Substitutions in a minibinder against a bacterial SRPBCC family protein

The binder covered the exposed edge of a β-strand, the long helix beside it and a nearby patch of loops on its target, a bacterial SRPBCC family protein. All structures and binding effects described here were computed and would need confirming by experiment.

Target sequence: MWLSVRPADIGFVDRARHRFTYDYRVAASATEVFEAVSDPEAFARWFPDLRAARWLTVAPHGAGSVREVALKLIAVRERVLAYEPGRRFAFTITGANRPLLAKMVEDFRLTARDDGTTRVQWTVAYRPLLWARPIAPLVRPIFGRLFERATERLIAHHAG

Starting binder, 84 residues: NSYEDMTPEERMARIMSLYARMARVSKRLRRLRRANASEKAAYAKEITVTTNDDEDDVLYFTDDENELVDELEELLQQLFDAMQ

The predicted pose of the binder on its target:
Amino acid sequence: MWLSVRPADIGFVDRARHRFTYDYRVAASATEVFEAVSDPEAFARWFPDLRAARWLTVAPHGAGSVREVALKLIAVRERVLAYEPGRRFAFTITGANRPLLAKMVEDFRLTARDDGTTRVQWTVAYRPLLWARPIAPLVRPIFGRLFERATERLIAHHAG
Amino acid sequence: NSYEDMTPEERMARIMSLYARMARVSKRLRRLRRANASEKAAYAKEITVTTNDDEDDVLYFTDDENELVDELEELLQQLFDAMQ
């Protein structure tokens, strides 16, 4: 059963109490990294514990498009907030199959470097549902491990 | 095991028990991460992580720590099932 999740604007990444920011370099062009994070088929090749990913909206994709992602623990529906090839891909969660989150935004900022690599600044910001607030500190290592593994996998995906 | 036949009181007791178990595992994990801090310091990475809670808490997990995070994930899954 799909539960509605209230969409957030991009400004939520600066206001959220729970936030992770990863800053790293990937040995690929910004266009390649953009495809790796935005295209569901590419995303599924590297993101840990990802069982399925697909667009729910028809091409061409951009702001307002909706992507469905099924992970081991939870499946989510993501509405695109920013779709700027080679520069930025961001989304807010609008649905989930588990009652955990009141809001969530992910924001990938990409900066092409002169040596052909890309600097990635990835922010994950969230607010737990009211009933889930007592367990939020207990689930934090679950999210942290997932996002750290995702970062390692994206780096490794382009290392060779 | 089905939660369909539980009374509201039994369901709440199960939820509280799962919460308590998650808290204990999380406490063990924090202690283990502190004990492994020098090992993590020797593990070189080109990743900068910033959080508004605990900056280094989400960088690199050892095998022992991964076992505890796996347990937290299983408990969270059981918590979701108990709440249905």
């Amino acid at each position: 059963m799909w539960l509605s999740v209230r969409p957030a604007d991009i400004g939520f990444v600066d206001r959220a109490r729970h936030r992770f920011t990863y800053d790293y370099r990937v040995a690929a062009s910004a266009t390649e990294v953009f495809e790796a994070v935005s295209d569901p088929e590419a995303f599924a090749r590297w993101f840990p514990d990802l069982r399925a990913a697909r667009w729910l909206t028809v091409a061409p994709h951009g702001a307002g498009s909706v992507r469905e992602v099924a992970l081991k623990l939870i499946a989510v529906r993501e509405r695109v907030l920013a779709y700027e090839p080679g520069r930025r891909f961001a989304f807010t969660i609008t649905g989930a199959n588990r009652p955990l989150l009141a809001k969530m935004v992910e924001d990938f900022r990409l900066t092409a470097r002169d040596d052909g690599t890309t600097r990635v600044q990835w922010t994950v910001a969230y607010r737990p549902l009211l009933w889930a607030r007592p367990i939020a500190p207990l689930v934090r290592p679950i999210f942290g491990r997932l996002f750290e593994r995702a970062t390692e996998r994206l780096i490794a995906h382009h290392a060779g | 095991n089905s939660y369909e036949d539980m009374t509201p009181e039994e369901r709440m007791a199960r939820i509280m028990s799962l919460y308590a178990r998650m808290a204990r595992v999380s406490k063990r994990l924090r202690r283990l991460r502190r004990a492994n801090a020098s090992e993590k310091a020797a593990y070189a990475k080109e990743i900068t992580v910033t959080t508004n809670d605990d900056e280094d808490d989400v960088l690199y997990f050892t095998d022992d720590e991964n076992e505890l995070v796996d347990e937290l994930e299983e408990l969270l899954q059981q918590l979701f099932d108990a709440m249905q």

At the start, binder residues 48 to 51 ran along the target strand from F20 to D23, and the following loop passed target R140 and G144. The binder's first helix lay against target I135, L138 and P141, while its second ran from target R145 past I142 toward R98 and W131. Each mutant was made from the incumbent, the best design so far, and compared with it.

For the variant with Q to L at position 77, the predicted affinity held steady. The glutamine, in the second helix, had only grazed target L73 and R98. Leucine settled against L73, a sensible nonpolar pairing, but binder V58 lost touch with target G144 and no net gain emerged. The starting design remained the incumbent.

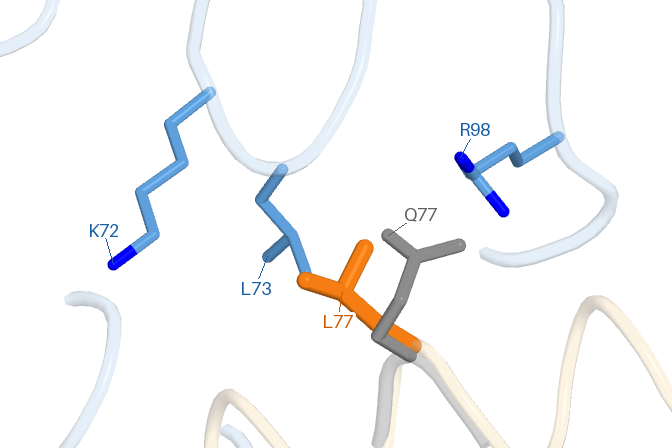
Q to L at position 77, with the old side chain in gray, the new one in orange and target K72, L73 and R98 in blue. The close-ups each come from a single predicted structure, whose polar contacts are dashed; a bond that most other predictions lack is treated as absent in the text.

The binder with A to Q at position 23 was a comparable hit to the incumbent in the predictions. Alanine in the first helix had scarcely reached target L138, whereas glutamine lay against it. A polar side chain probably had little to gain from a leucine, and it was not kept.

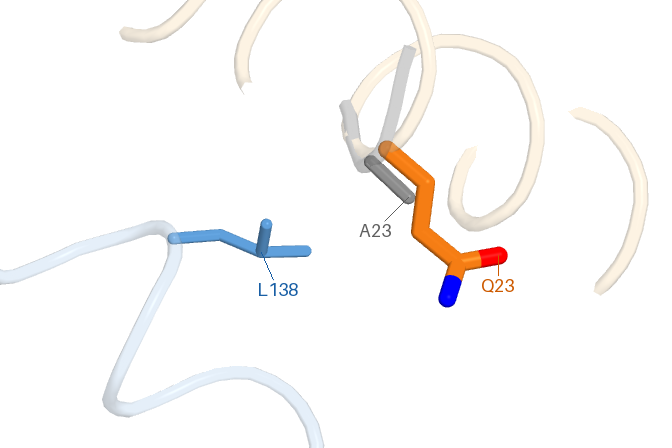
A to Q at position 23, beside target L138.

The next mutant carried L to R at position 76, and predicted binding was greatly diminished. This second-helix leucine had rested on target L73 and I142. With arginine, the binder could not be placed reliably on the target, so no new contacts could be read. Forcing a long, charged side chain into a hydrophobic patch was the likely cause. It was discarded.

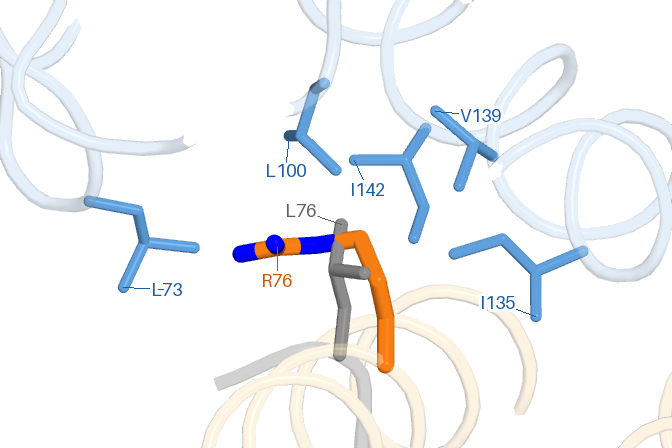
L to R at position 76, with target L73, L100, I135, V139 and I142.

With L to Q at position 76, the computed affinity was essentially unchanged. Glutamine left target L73 and I142 for V139, and binder V69 picked up target P141. The site thus accepted a neutral polar residue near leucine's size, suggesting that arginine's problem had been charge or length. Leucine stayed.

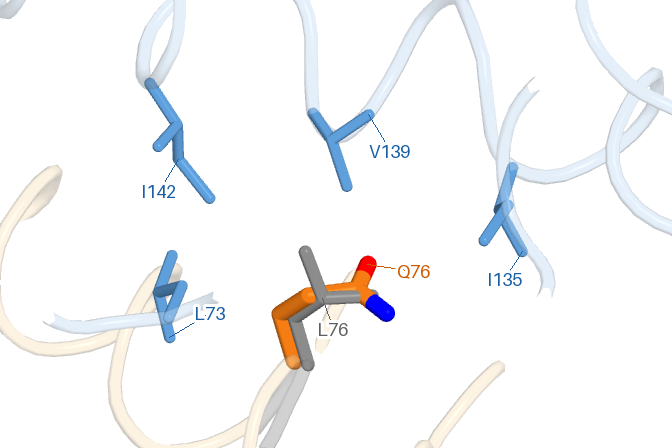
L to Q at position 76, with target L73, I135, V139 and I142.

Changing Y to F at position 19 gave a predicted hit on a par with the incumbent. The first-helix tyrosine had covered target P134 and I135, and phenylalanine held only I135. Elsewhere, binder I47 reached target Y24. The hydroxyl seemed dispensable on this nonpolar surface, but removing it earned nothing, and tyrosine was retained.

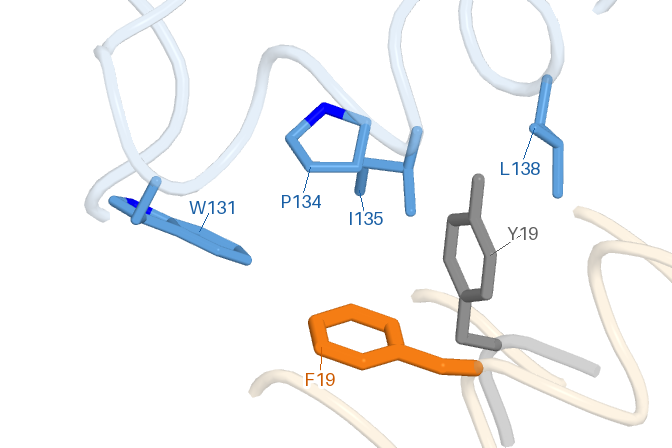
Y to F at position 19, near target W131, P134, I135 and L138.

In the mutant combining L to A at position 29 with Y to L at position 60, modelled binding was diminished. Alanine gave up the first helix's hold on target P141. In the loop, tyrosine had only brushed target E148, and the new leucine hydrogen-bonded to it through its backbone. Binder I47, F61 and V69 gained packing, but M22 left target L138, V58 left F20, and T51 lost its hydrogen bond to R140. Uncovering the proline was a plausible cost, although neither substitution was tested alone. Both were dropped.

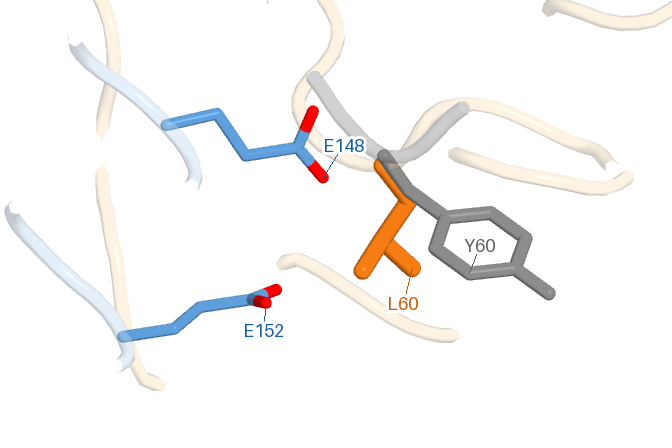
Y to L at position 60, with target E148 and E152.

For the variant with T to R at position 48 and F to Y at position 80, the predicted affinity held level. Arginine kept the strand's main-chain hydrogen bond to target D23, which needs no particular side chain. Near the end of the second helix, tyrosine kept phenylalanine's contacts with target R98, P99 and W131, lost L73 and L100, and hydrogen-bonded to the P99 backbone. Target R98 traded its salt bridge with binder D81 for a hydrogen bond with Q77. These exchanges may have cancelled out, and neither substitution was adopted.

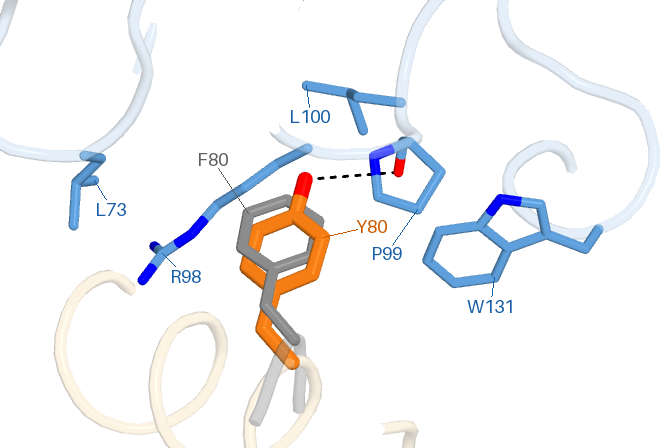
F to Y at position 80, among target L73, R98, P99, L100 and W131.

The binder with N to W at position 66 was predicted to be a weaker hit than the incumbent. This second-helix asparagine had hydrogen-bonded to target R145 through both backbone and side chain. Tryptophan kept the backbone bond and lay against target R145 and R149, but it has no side-chain oxygen to offer an arginine. The added packing apparently did not repay the lost bond, so asparagine stayed.

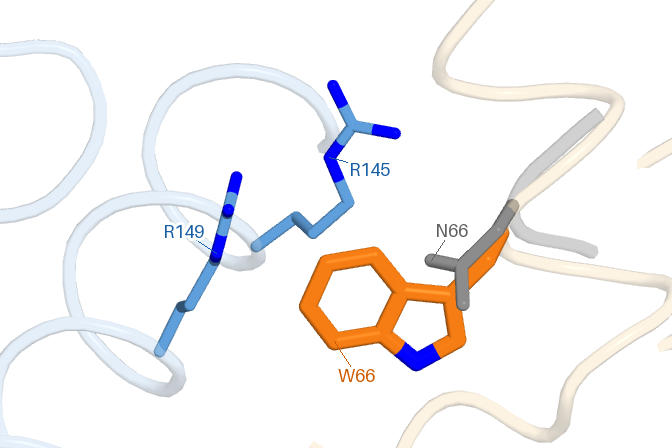
N to W at position 66, beside target R145 and R149.

With M to E at position 22 and Y to F at position 60, predicted binding was preserved. Glutamate kept methionine's contact with target L138, added I135 and hydrogen-bonded to the L138 backbone. Phenylalanine made a backbone hydrogen bond to target E148, as leucine had, and binder D56 formed a salt bridge with target R140. Placing a charge among nonpolar residues may have offset these gains. The pair was not carried forward.

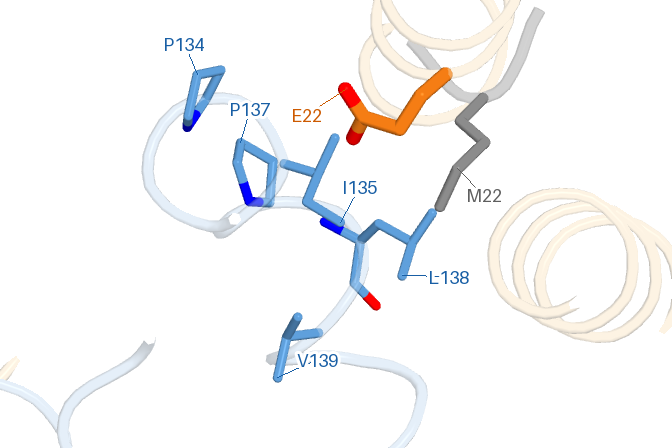
M to E at position 22, near target P134, I135, P137, L138 and V139.

For F to Y at position 80 on its own, the modelled affinity held steady. The ring retained target R98 and P99 but lost L73, L100 and W131, and this time made no bond to the P99 backbone. Binder Q77 again replaced D81 as the partner of target R98. Either aromatic residue seemed to serve, and phenylalanine was kept.

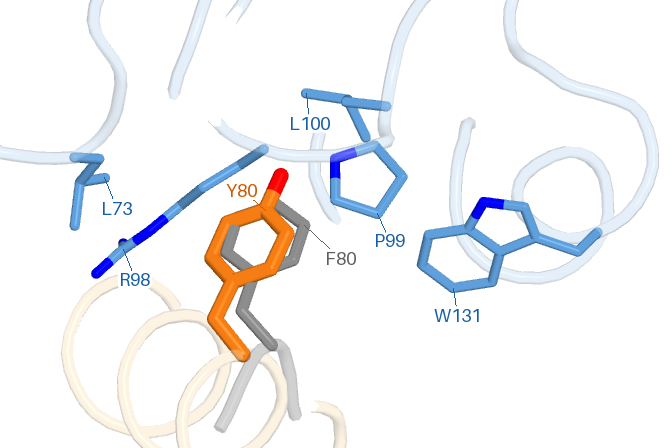
F to Y at position 80 as a single substitution, with target L73, R98, P99, L100 and W131.

The binder with N to Y at position 66 came out as a weaker predicted hit. Like tryptophan, tyrosine kept the backbone bond to target R145 and leaned on R145 and R149, while the side-chain hydrogen bond disappeared. A new backbone bond from binder F61 to target E148 did not make up the difference. Both results suggested that a compact hydrogen-bond acceptor suited this spot better than a ring, and tyrosine was rejected.

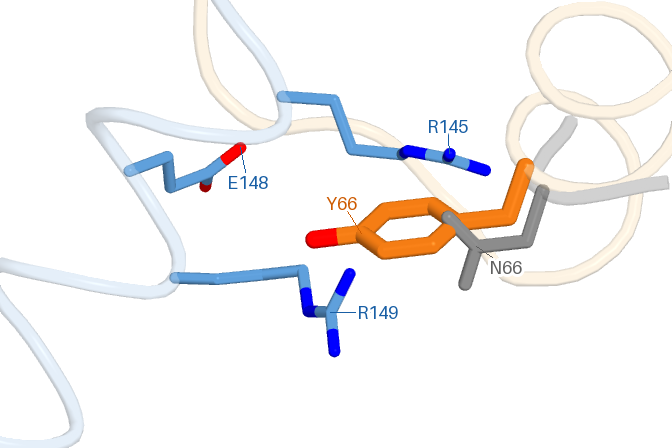
N to Y at position 66, with target R145, E148 and R149.

In the mutant with E to Q at position 73, computed binding was preserved. The second-helix glutamate had formed salt bridges with target K72 and R145. Glutamine lost these, but hydrogen-bonded to R145 and stayed against target I142. The charge appeared to add little overall, perhaps because the acidic target D49 was also nearby. The incumbent was unchanged.

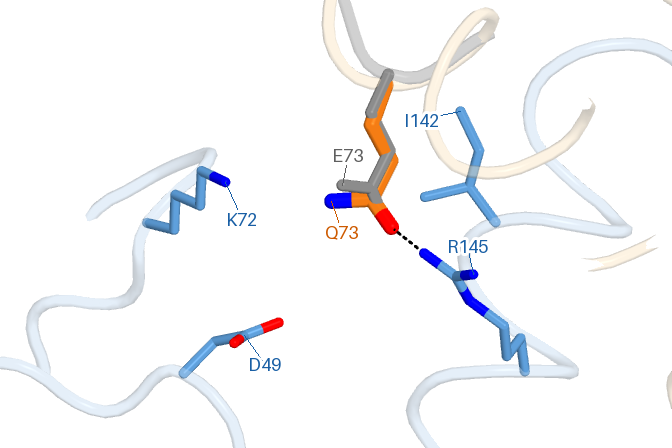
E to Q at position 73, with target D49, K72, I142 and R145.

For the variant with N to D at position 52, the predicted affinity improved. Just past the binder's strand, asparagine had hydrogen-bonded to the backbone of target A16, R17 and R19 and rested on R19. Aspartate exchanged these contacts for a salt bridge with R19, while binder V69 and L72 met target P141. That proline packing had also appeared in mutants that gained nothing, so a negative charge in an arginine-rich region was the likelier explanation. This mutant became the incumbent.

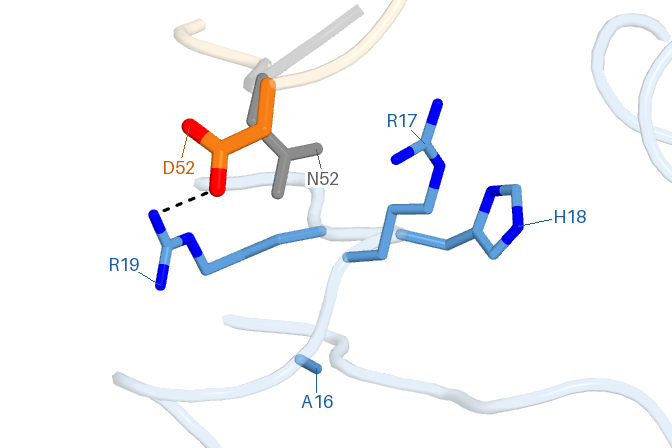
N to D at position 52, beside target A16, R17, H18 and R19.

The binder with F to W at position 61 and E to A at position 73 was predicted to be comparable to the new incumbent. In the loop, tryptophan kept phenylalanine's packing on target P141 and R145 and added a hydrogen bond to E148. Alanine still touched target I142 but lost L73 and the salt bridges to K72 and R145. Binder D52 moved from its salt bridge to the backbone of target R19. Whether the substitutions were each neutral or offset one another could not be told, and neither was kept.

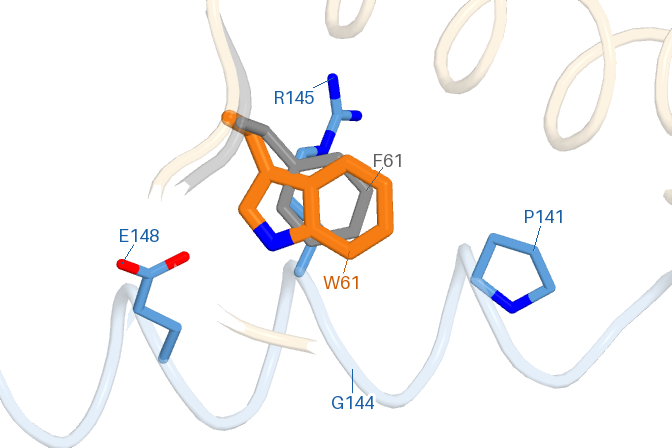
F to W at position 61, with target P141, G144, R145 and E148.

With F to Y at position 61, modelled binding was maintained. Tyrosine stayed on target R145 but left P141, while binder T51 lost its bond to target R140 and L59 slipped off E148. Every aromatic tried here lay against R145, which may have been all the position required. Phenylalanine remained.

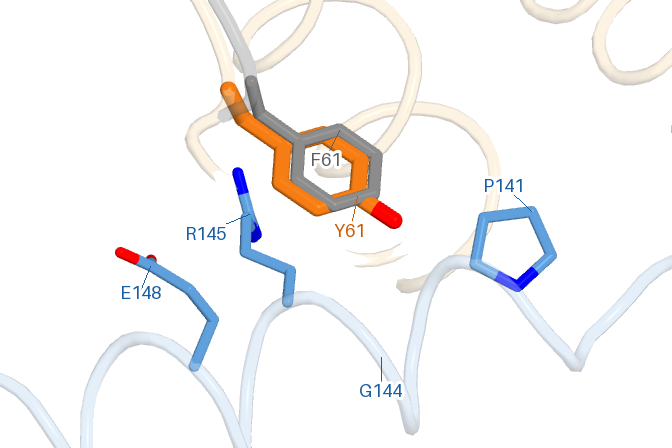
F to Y at position 61, with target P141, G144, R145 and E148.

For the variant with T to S at position 50 and L to R at position 76, the predicted affinity declined sharply. The threonine had paired through its backbone with target T21, and the leucine had sat on target V139 and I142 in this incumbent. No dependable bound arrangement emerged for the mutant. Arginine alone had done the same earlier, making it the probable cause and leaving serine's effect unknown. Both were discarded.

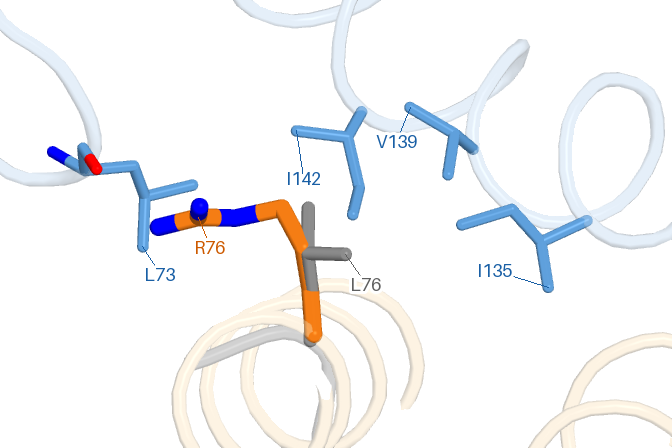
L to R at position 76, overlaid on the incumbent's pose, with target L73, I135, V139 and I142.

The binder with E to Y at position 46 and V to Y at position 58 was a stronger predicted hit than the incumbent. Both sites lay in loops flanking the binder's strand. Glutamate had barely reached target D23 and Y24, whereas Y46 lay on target E152 and I155 and hydrogen-bonded to E152. Valine had touched only target F20 in the incumbent, whereas Y58 spread over F20, R140, P141 and G144, where glycine leaves room for a ring. Binder M22 left target L138, T51 lost its bond to R140, and D52 again exchanged its R19 salt bridge for backbone bonds, so that particular bridge seemed inessential. Wider coverage of the target helix probably explained the gain, though the credit could not be divided between the tyrosines. Both were carried forward in the new incumbent.

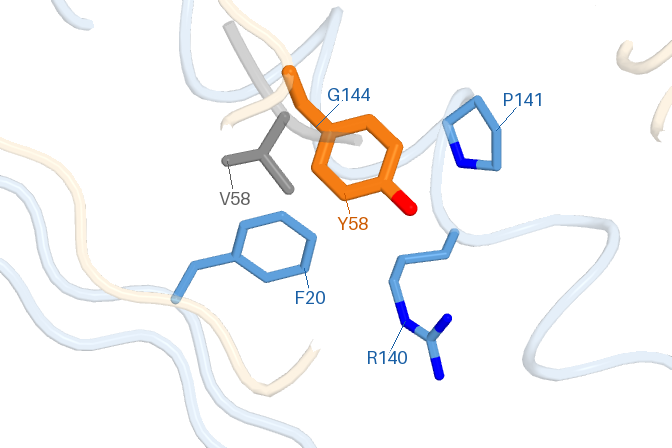
V to Y at position 58, with target F20, R140, P141 and G144.

In the mutant with T to E at position 50, predicted binding was preserved. Glutamate made the same main-chain hydrogen bond to target T21 as threonine, consistent with a pairing that depended little on the side chain. Elsewhere, binder M22 regained target L138, and E73 was no longer close to the like charge of target D49, without net benefit. Threonine was retained.

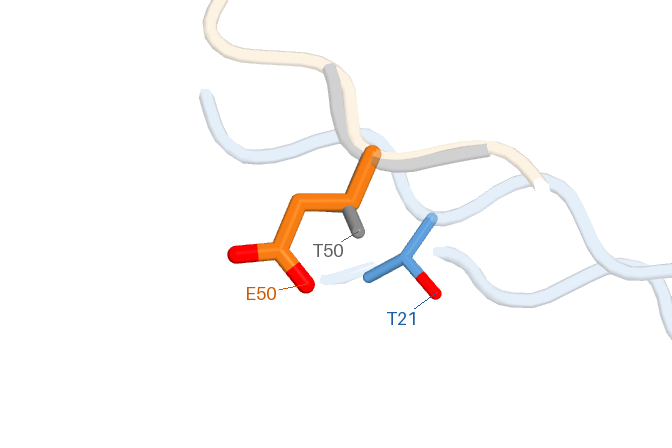
T to E at position 50, beside target T21.

The best design overall carried E to Y at position 46, N to D at position 52 and V to Y at position 58. It was predicted to bind better than the starting design, with a confidently modelled interface.

Final binder: NSYEDMTPEERMARIMSLYARMARVSKRLRRLRRANASEKAAYAKYITVTTDDDEDDYLYFTDDENELVDELEELLQQLFDAMQ

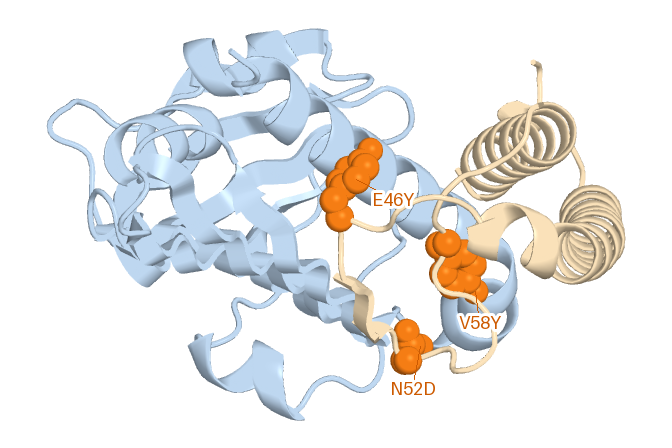
The final complex, with the target in pale blue, the binder in pale orange and the side chains that differ from the start as orange spheres.

The predictions favored a binder that paired its backbone with target T21 and D23, with some freedom in the side chains at positions 48 and 50. Just beyond that strand they favored aspartate at position 52, which in the final model met the backbone of target R19 and formed a salt bridge with R140. Tyrosines at positions 46 and 58 were favored as a pair, one covering target E152 and I155 and the other reaching from F20 to G144. Around target R145, the models supported a small hydrogen-bonding residue at position 66 and accepted different aromatics at 61, while the charge at 73 was optional. Position 76 suited an uncharged, medium-sized side chain against target V139 and I142, and position 80 accepted either phenylalanine or tyrosine by target R98 and P99.

The predictions argued most strongly against arginine at position 76, then against large rings at 66, and more tentatively against shrinking L29, which was only tried alongside a substitution at 60. Extra contacts alone, as at positions 23 and 77, brought no predicted gain.